Antibody Fv variants against phosphoglycerate mutase

The target was 2,3-diphosphoglycerate-dependent phosphoglycerate mutase from Bacilli: MADLITLTLLRHGITKANQDKRYLGWTDVPLVPEEVERLSAAQGFGEQFDLCITSDLLRSCQTAGLLCPKLERIEIKEFREMHFGAWEMKTYEDLKRNVGYRSWIDAPESTVPPGGESFQEMQQRINAGFQQLRQEVCRRQSKNILLVAHGGVIRYLLMKLSEEEKSFFNWKVSHDAGVRLTWKIDDWKEARKCISLQEVLLTAKGNG

The starting Fv, with heavy (HC) and light (LC) chains each numbered sequentially, was: VH: EVTLKESGPALVKPTQTLTLTCTFSGFSLKKGGFGAGWIRQPPGKALEWLANIIWFDNEYYNPSLKNRLTISKDTSKNQVVLTMTNMDPVDTATYYCARMTVSAMIVWGQGTMVTVSS VL: DIQMTQSPSSLSASVGDRVTITCLASEDIYNQLAWYQQKPGKAPKLLIYAASVLQSGVPSRFSGSGSGTDYTLTISSLQPEDFATYYCQQHLDLYWTFGGGTKVEIK

The predicted pose of the binder on its target:
Amino acid sequence: MADLITLTLLRHGITKANQDKRYLGWTDVPLVPEEVERLSAAQGFGEQFDLCITSDLLRSCQTAGLLCPKLERIEIKEFREMHFGAWEMKTYEDLKRNVGYRSWIDAPESTVPPGGESFQEMQQRINAGFQQLRQEVCRRQSKNILLVAHGGVIRYLLMKLSEEEKSFFNWKVSHDAGVRLTWKIDDWKEARKCISLQEVLLTAKGNG
Amino acid sequence: EVTLKESGPALVKPTQTLTLTCTFSGFSLKKGGFGAGWIRQPPGKALEWLANIIWFDNEYYNPSLKNRLTISKDTSKNQVVLTMTNMDPVDTATYYCARMTVSAMIVWGQGTMVTVSS
Amino acid sequence: DIQMTQSPSSLSASVGDRVTITCLASEDIYNQLAWYQQKPGKAPKLLIYAASVLQSGVPSRFSGSGSGTDYTLTISSLQPEDFATYYCQQHLDLYWTFGGGTKVEIK
Repeated sequence: MADLITLTLLRHGITKANQDKRYLGWTDVPLVPEEVERLSAAQGFGEQFDLCITSDLLRSCQTAGLLCPKLERIEIKEFREMHFGAWEMKTYEDLKRNVGYRSWIDAPESTVPPGGESFQEMQQRINAGFQQLRQEVCRRQSKNILLVAHGGVIRYLLMKLSEEEKSFFNWKVSHDAGVRLTWKIDDWKEARKCISLQEVLLTAKGNG
Repeated sequence: EVTLKESGPALVKPTQTLTLTCTFSGFSLKKGGFGAGWIRQPPGKALEWLANIIWFDNEYYNPSLKNRLTISKDTSKNQVVLTMTNMDPVDTATYYCARMTVSAMIVWGQGTMVTVSS
Repeated sequence: DIQMTQSPSSLSASVGDRVTITCLASEDIYNQLAWYQQKPGKAPKLLIYAASVLQSGVPSRFSGSGSGTDYTLTISSLQPEDFATYYCQQHLDLYWTFGGGTKVEIK
């Protein structure tokens, strides 16, 4: 146990924009009330962590605050979701007639939402965010880290940090479960890939 | 060259659940692509779209059949699976899987005939 | 849902004839239309997407045109291997729909 480090990746709780299937990037919206209730009832989940990191977006901070009320949250803005620019808060139905949008959904890695960020820009930003996370882990000598972030951030980090040969688009990231990555401490210090992935459910009543 | 092959039972009794599997060759579902879907065709009748699964495993269903259909993707087996509950003789058809872009079904499987009768 | 009305439901033509098949959408589909060919006992094959873009490997005698709600598939000089049923399909809406099909029979 003393020679392991864990990073748990958890997607923020559900917002109205998620329920309405809207593109939600840098637009700052709160969790829905029923999700606040659900996360408040997940007592004990946060007790397994010694460091809690979020993006600076409200939905990320709210989720972490409800799950880890006793931990200081460290906000890293580089962990924001992709910036969808002009397509923020739009649905497929709103955008389906737009030629630029149809080109983007067919080839997202080679096109850019108007006024948004490219796939490569998002990746570089998340790389910078992860280096900040590593600095905080080192400074605090943390062993069990929670990162509450966004679907695109989690998919990229899973692709970057795990041995699994999945593309960005094949990682399923739910609002109901996190993914715990485990390293030997020396592997973490050398920036190697994690040794295991484990699904982590929010604690149901009466189990730990 | 990308090919798709449907597999499943040729005969199903009314009320049973149908499970069909589409296996991809020459293309890796792990590498992505926009999506895959299922289409059926009753004998002598027109094509009818059933379901799609696209990026991030987002699922879309024909509204008239929504409560009966489930589509899923198993990237480890390179397969897309369709489940259809409460089968009825009117569901007798050839079932096709297809690889899709946002604009079209670009590669189709050969189809598998499913007969629903007691 | 966007309904696709295809006409005629069948036609007979001679080798070398110009054949025209029409597809009407219940609302503007912004050229998000594909055409498929299906030979008896075979799976459908994509011919045209985005109303007018010819799929790779499809003979140039096939062409698509139209806009708004009205779309047309044209075969400029019908060949014996073109005996098939042709379907249009819209892809604008999340819920895809096909036309009823046009059976092309060779006299």

All structures were computed, so every effect on binding is a prediction rather than a measurement.

The first variant, HC K30S/W55L with LC L94A, was expected to be a weaker binder than the starting design, which remained the reference. HC K30 had made backbone hydrogen bonds to target S167 and N170, HC W55 had lain against target W104, I105, P108 and F169, and LC L94 against target Y92. Shrinking two hydrophobic side chains may have cost packing, but the variant could not be placed reliably, so its contacts were unknown.

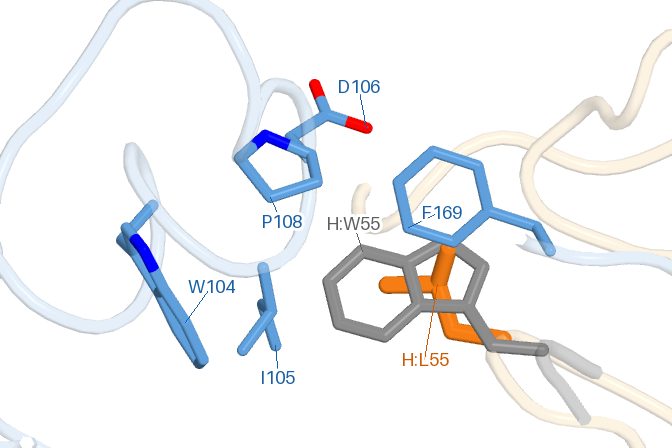
HC W55L is overlaid on the reference pose, with the old side chain gray, the new one orange, and target W104, I105, P108 and F169 blue. Throughout, dashed lines are the polar contacts of just the one model drawn; the text follows the consensus of the predictions, so the two can differ.

HC K30S/F34I with LC L92E also weakened the modelled interaction. HC F34 had only grazed target I105, while LC L92 had rested on target K96 and hydrogen-bonded through its backbone to target Y92. A glutamate might in principle pair with that lysine, but no dependable binding mode emerged, and the three effects could not be separated.

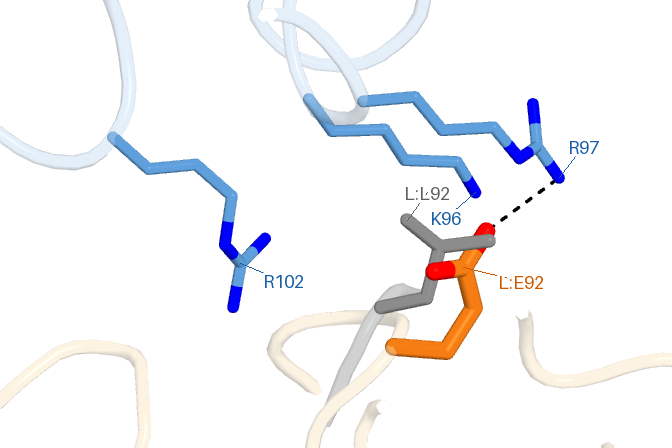
LC L92E is shown beside target K96, R97 and R102.

With HC G33P alone, the modelled interaction became much stronger, and this variant became the reference. The glycine in CDR-H1 had made no consistent contact, whereas the proline sat against target P108 and F169. Its ring offered nonpolar surface to a hydrophobic patch, and its restricted backbone may also have steadied the loop.

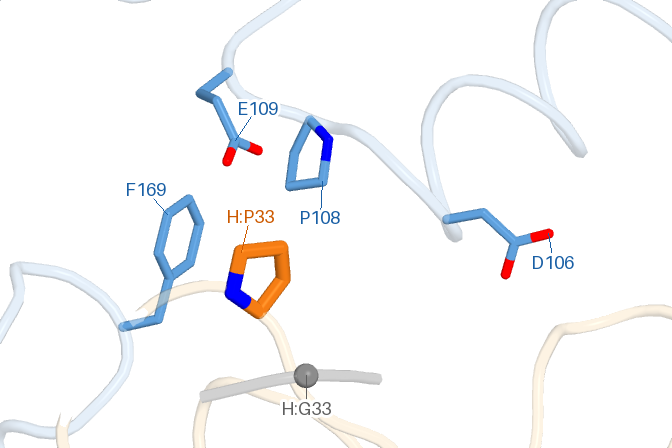
HC G33P is shown with target D106, P108, E109 and F169.

HC K30R/F56Y was expected to be a much weaker binder. The arginine kept the backbone bonds to target S167 and N170 and added contact with E165 and K166. In CDR-H2, however, F56 had touched target R155, F168 and F169, and the tyrosine retained only R155. The lost aromatic packing seemed the likelier cause, perhaps because the hydroxyl was hard to accommodate.

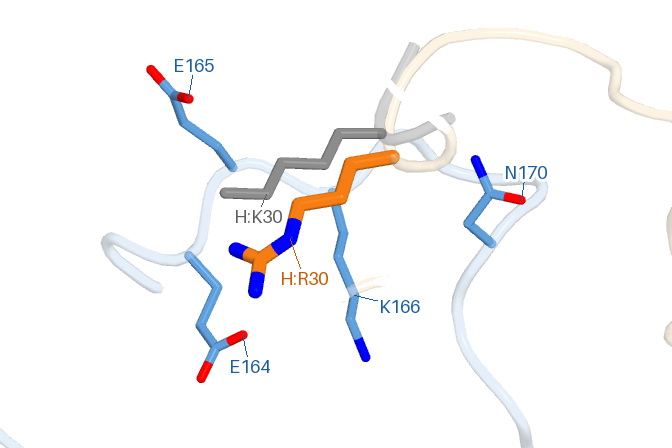
HC K30R is shown near target E164, E165, K166 and N170.

Pairing HC N58M with LC H91T strengthened the modelled interaction, and both mutations were carried forward. The contacts did not explain the gain. Neither residue at HC 58 engaged the target consistently, and LC 91, in CDR-L3, kept its backbone hydrogen bond to target R102.

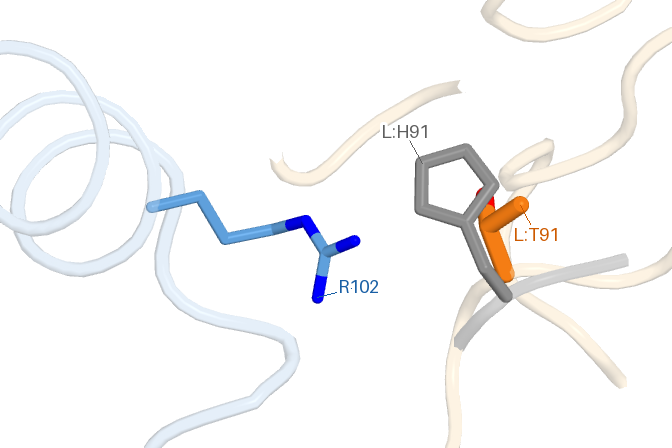
LC H91T is shown next to target R102.

The modelled interaction got much weaker with HC P33L/W55F/T101R. The leucine still reached target P108 and F169, though it lacked proline's backbone restraint. The phenylalanine lost the tryptophan's contact with target W104 and its hydrogen bond to the I105 backbone. In CDR-H3, the arginine leaned on target D106, which the threonine had hardly reached, and HC K30 picked up target K166. Those additions apparently could not offset a looser loop or the lost contacts.

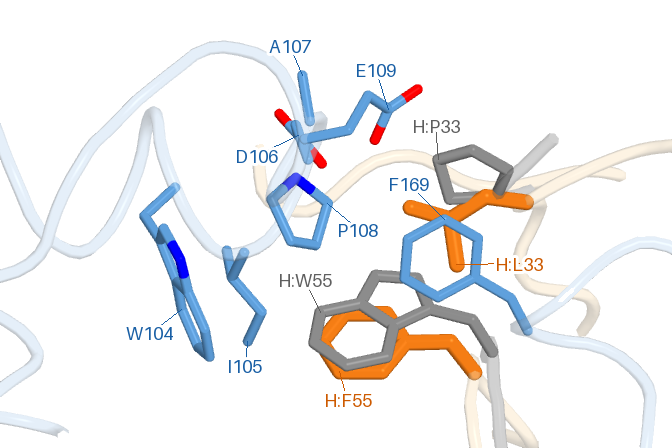
HC W55F and P33L are shown against target W104, I105, P108 and F169.

LC Q32Y left the modelled interaction essentially unchanged and was not kept. This CDR-L1 glutamine had both contacted and hydrogen-bonded to target R102. The tyrosine stayed against R102 but bonded to the backbone of target R97 instead, plausibly an even trade.

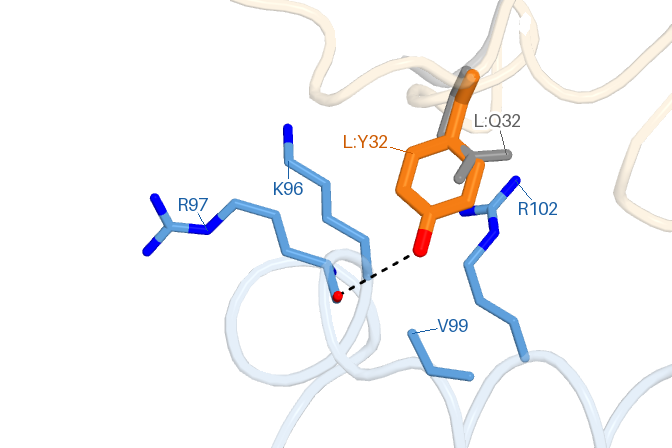
LC Q32Y is shown among target K96, R97, V99 and R102.

HC G35Y/W55L with LC L94A was expected to be a stronger binder and became the reference. Where the glycine had made no lasting contact, HC Y35 lay against target I105 and hydrogen-bonded to its backbone. HC L55 gave up those same interactions while keeping target W104, P108 and F169, and LC A94 still touched target Y92. Nearby, the backbone pairing with target S167 passed from HC K30 to HC L29, which also settled against target N170, and HC F56 left target R155.

HC W55L and LC L94A had both been in the first variant, so their setting evidently mattered. The tyrosine may have taken over the tryptophan's role while the leucine made room for it, although no variant isolated that pairing.

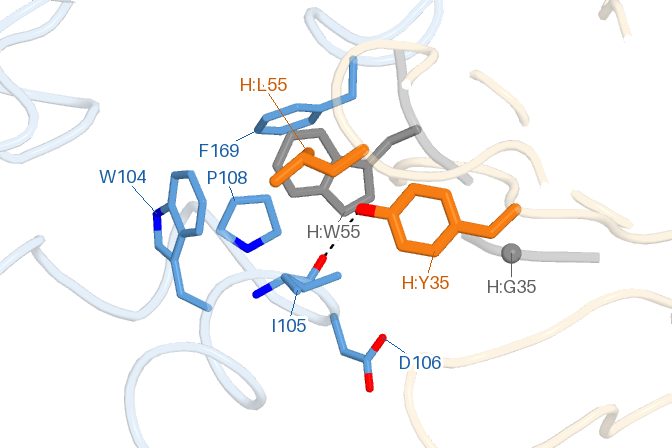
HC W55L and G35Y are shown with target W104, I105, P108 and F169.

HC F56R/T101H/V102D made the modelled interaction much weaker. In the reference, HC F56 sat among target Y23, F84, W104 and F169, and HC V102 against target Y92, R102, I105 and D106, while HC T101 only brushed D106. The variant had no trustworthy pose, but placing charges at two closely packed hydrophobic positions was a likely cause.

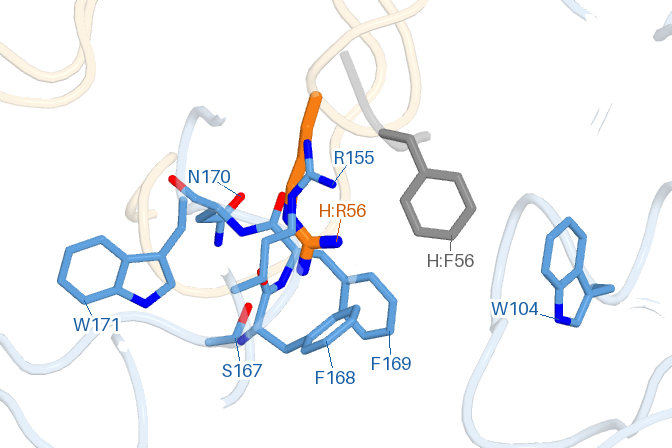
HC F56R is overlaid on the reference pose near target W104, R155, F168 and F169.

Next, HC Y35I/D57Q with LC D93E was expected to be a far weaker binder. The isoleucine scarcely reached target I105 and lost the hydrogen bond to its backbone, and the pairing with target S167 slipped back from HC L29 to HC K30. HC 57 stayed peripheral, and LC E93, like the aspartate, formed a salt bridge with target K96 close to the like charge of target E93. That left removal of the tyrosine as the most plausible explanation.

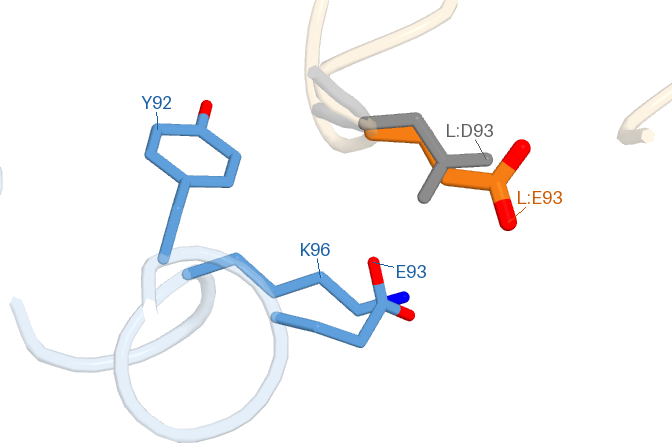
LC D93E is shown beside target Y92, E93 and K96.

LC Q32M made no appreciable difference to the modelled interaction, and the reference stood. Methionine lay along target R102 without the glutamine's hydrogen bond, suggesting that this bond mattered little as long as the packing remained.

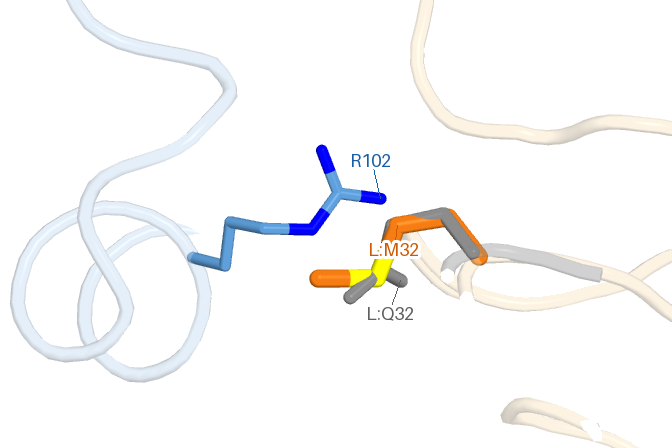
LC Q32M is shown with target R102.

With HC F56E/E59F/V102D, the modelled interaction weakened sharply. HC E59 had bonded to target K21 through its backbone, which a new side chain need not disturb. The other mutations put carboxylates at the target's aromatic cluster and beside its acidic D106. Desolvation and repulsion were reasonable suspects, though the complex was too uncertain to show either.

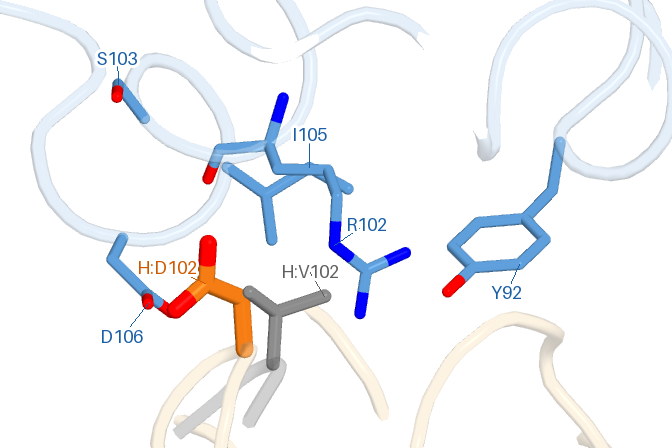
HC V102D is overlaid on the reference pose among target Y92, R102, I105 and D106.

HC Y35W/L55I/Y60F was expected to be a weaker binder. The tryptophan kept the hydrogen bond to the target I105 backbone but shifted its packing to F169, the isoleucine added contact with I105, and HC 60 moved from target K21 to Y92. Meanwhile HC L29 and F34 lost some of their contacts with target S167 and N170, so the bulkier ring may have displaced CDR-H1.

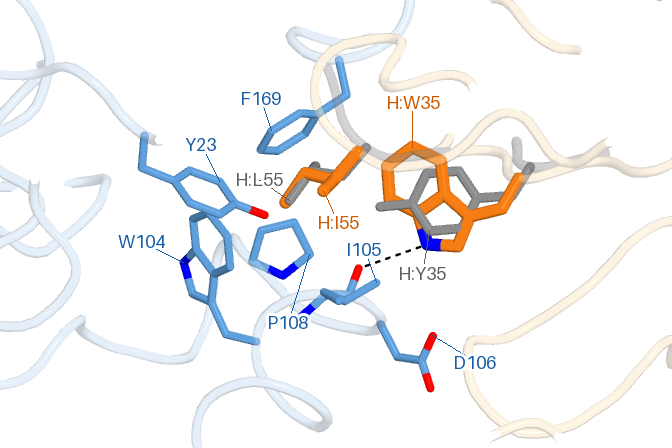
HC L55I and Y35W are shown with target Y23, W104, I105, P108 and F169.

HC K30R/M58R/V102I left the modelled interaction much weaker. HC K30 had formed a salt bridge with target E165, and HC M58 had by now come to rest on target K21 and Y23. An arginine at HC 58 might have been repelled by K21, and an isoleucine might have crowded the valine's site by target R102 and D106. Without a reliable pose, both ideas remained conjecture.

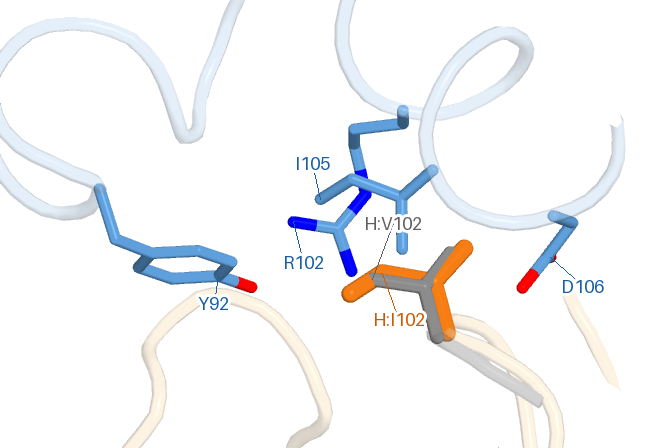
HC V102I is overlaid on the reference pose beside target Y92, R102, I105 and D106.

The best design carried HC G33P/G35Y/W55L/N58M and LC H91T/L94A, had a confidently modelled interface, and was expected to be a much stronger binder than the start: VH: EVTLKESGPALVKPTQTLTLTCTFSGFSLKKGPFYAGWIRQPPGKALEWLANIILFDMEYYNPSLKNRLTISKDTSKNQVVLTMTNMDPVDTATYYCARMTVSAMIVWGQGTMVTVSS VL: DIQMTQSPSSLSASVGDRVTITCLASEDIYNQLAWYQQKPGKAPKLLIYAASVLQSGVPSRFSGSGSGTDYTLTISSLQPEDFATYYCQQTLDAYWTFGGGTKVEIK

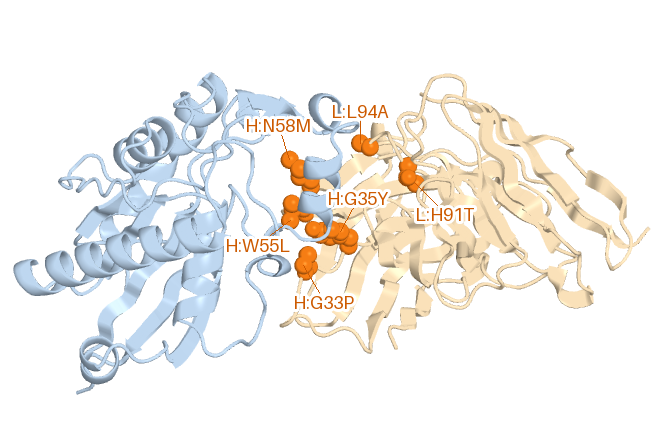
The final complex is shown with the target pale blue, the binder pale orange, and side chains that differ from the start as orange spheres.

Overall, the predictions favored nonpolar packing around target W104, I105, P108 and F169. Proline at HC 33 had the clearest support. Evidence from combined mutations pointed to tyrosine at HC 35 bonding to the target I105 backbone, leucine alongside it at HC 55, phenylalanine at HC 56 in the aromatic cluster, and a compact valine at HC 102. Around this core, the CDR-H1 backbone held target S167 and N170, while the LC covered target Y92, K96, R97 and R102, with an acid at LC 93 facing K96 and some freedom at LC 32. The predictions disfavored combinations that put charge at HC 56, 58 or 102, or that replaced HC P33, Y35, F56 or V102, even with similar side chains.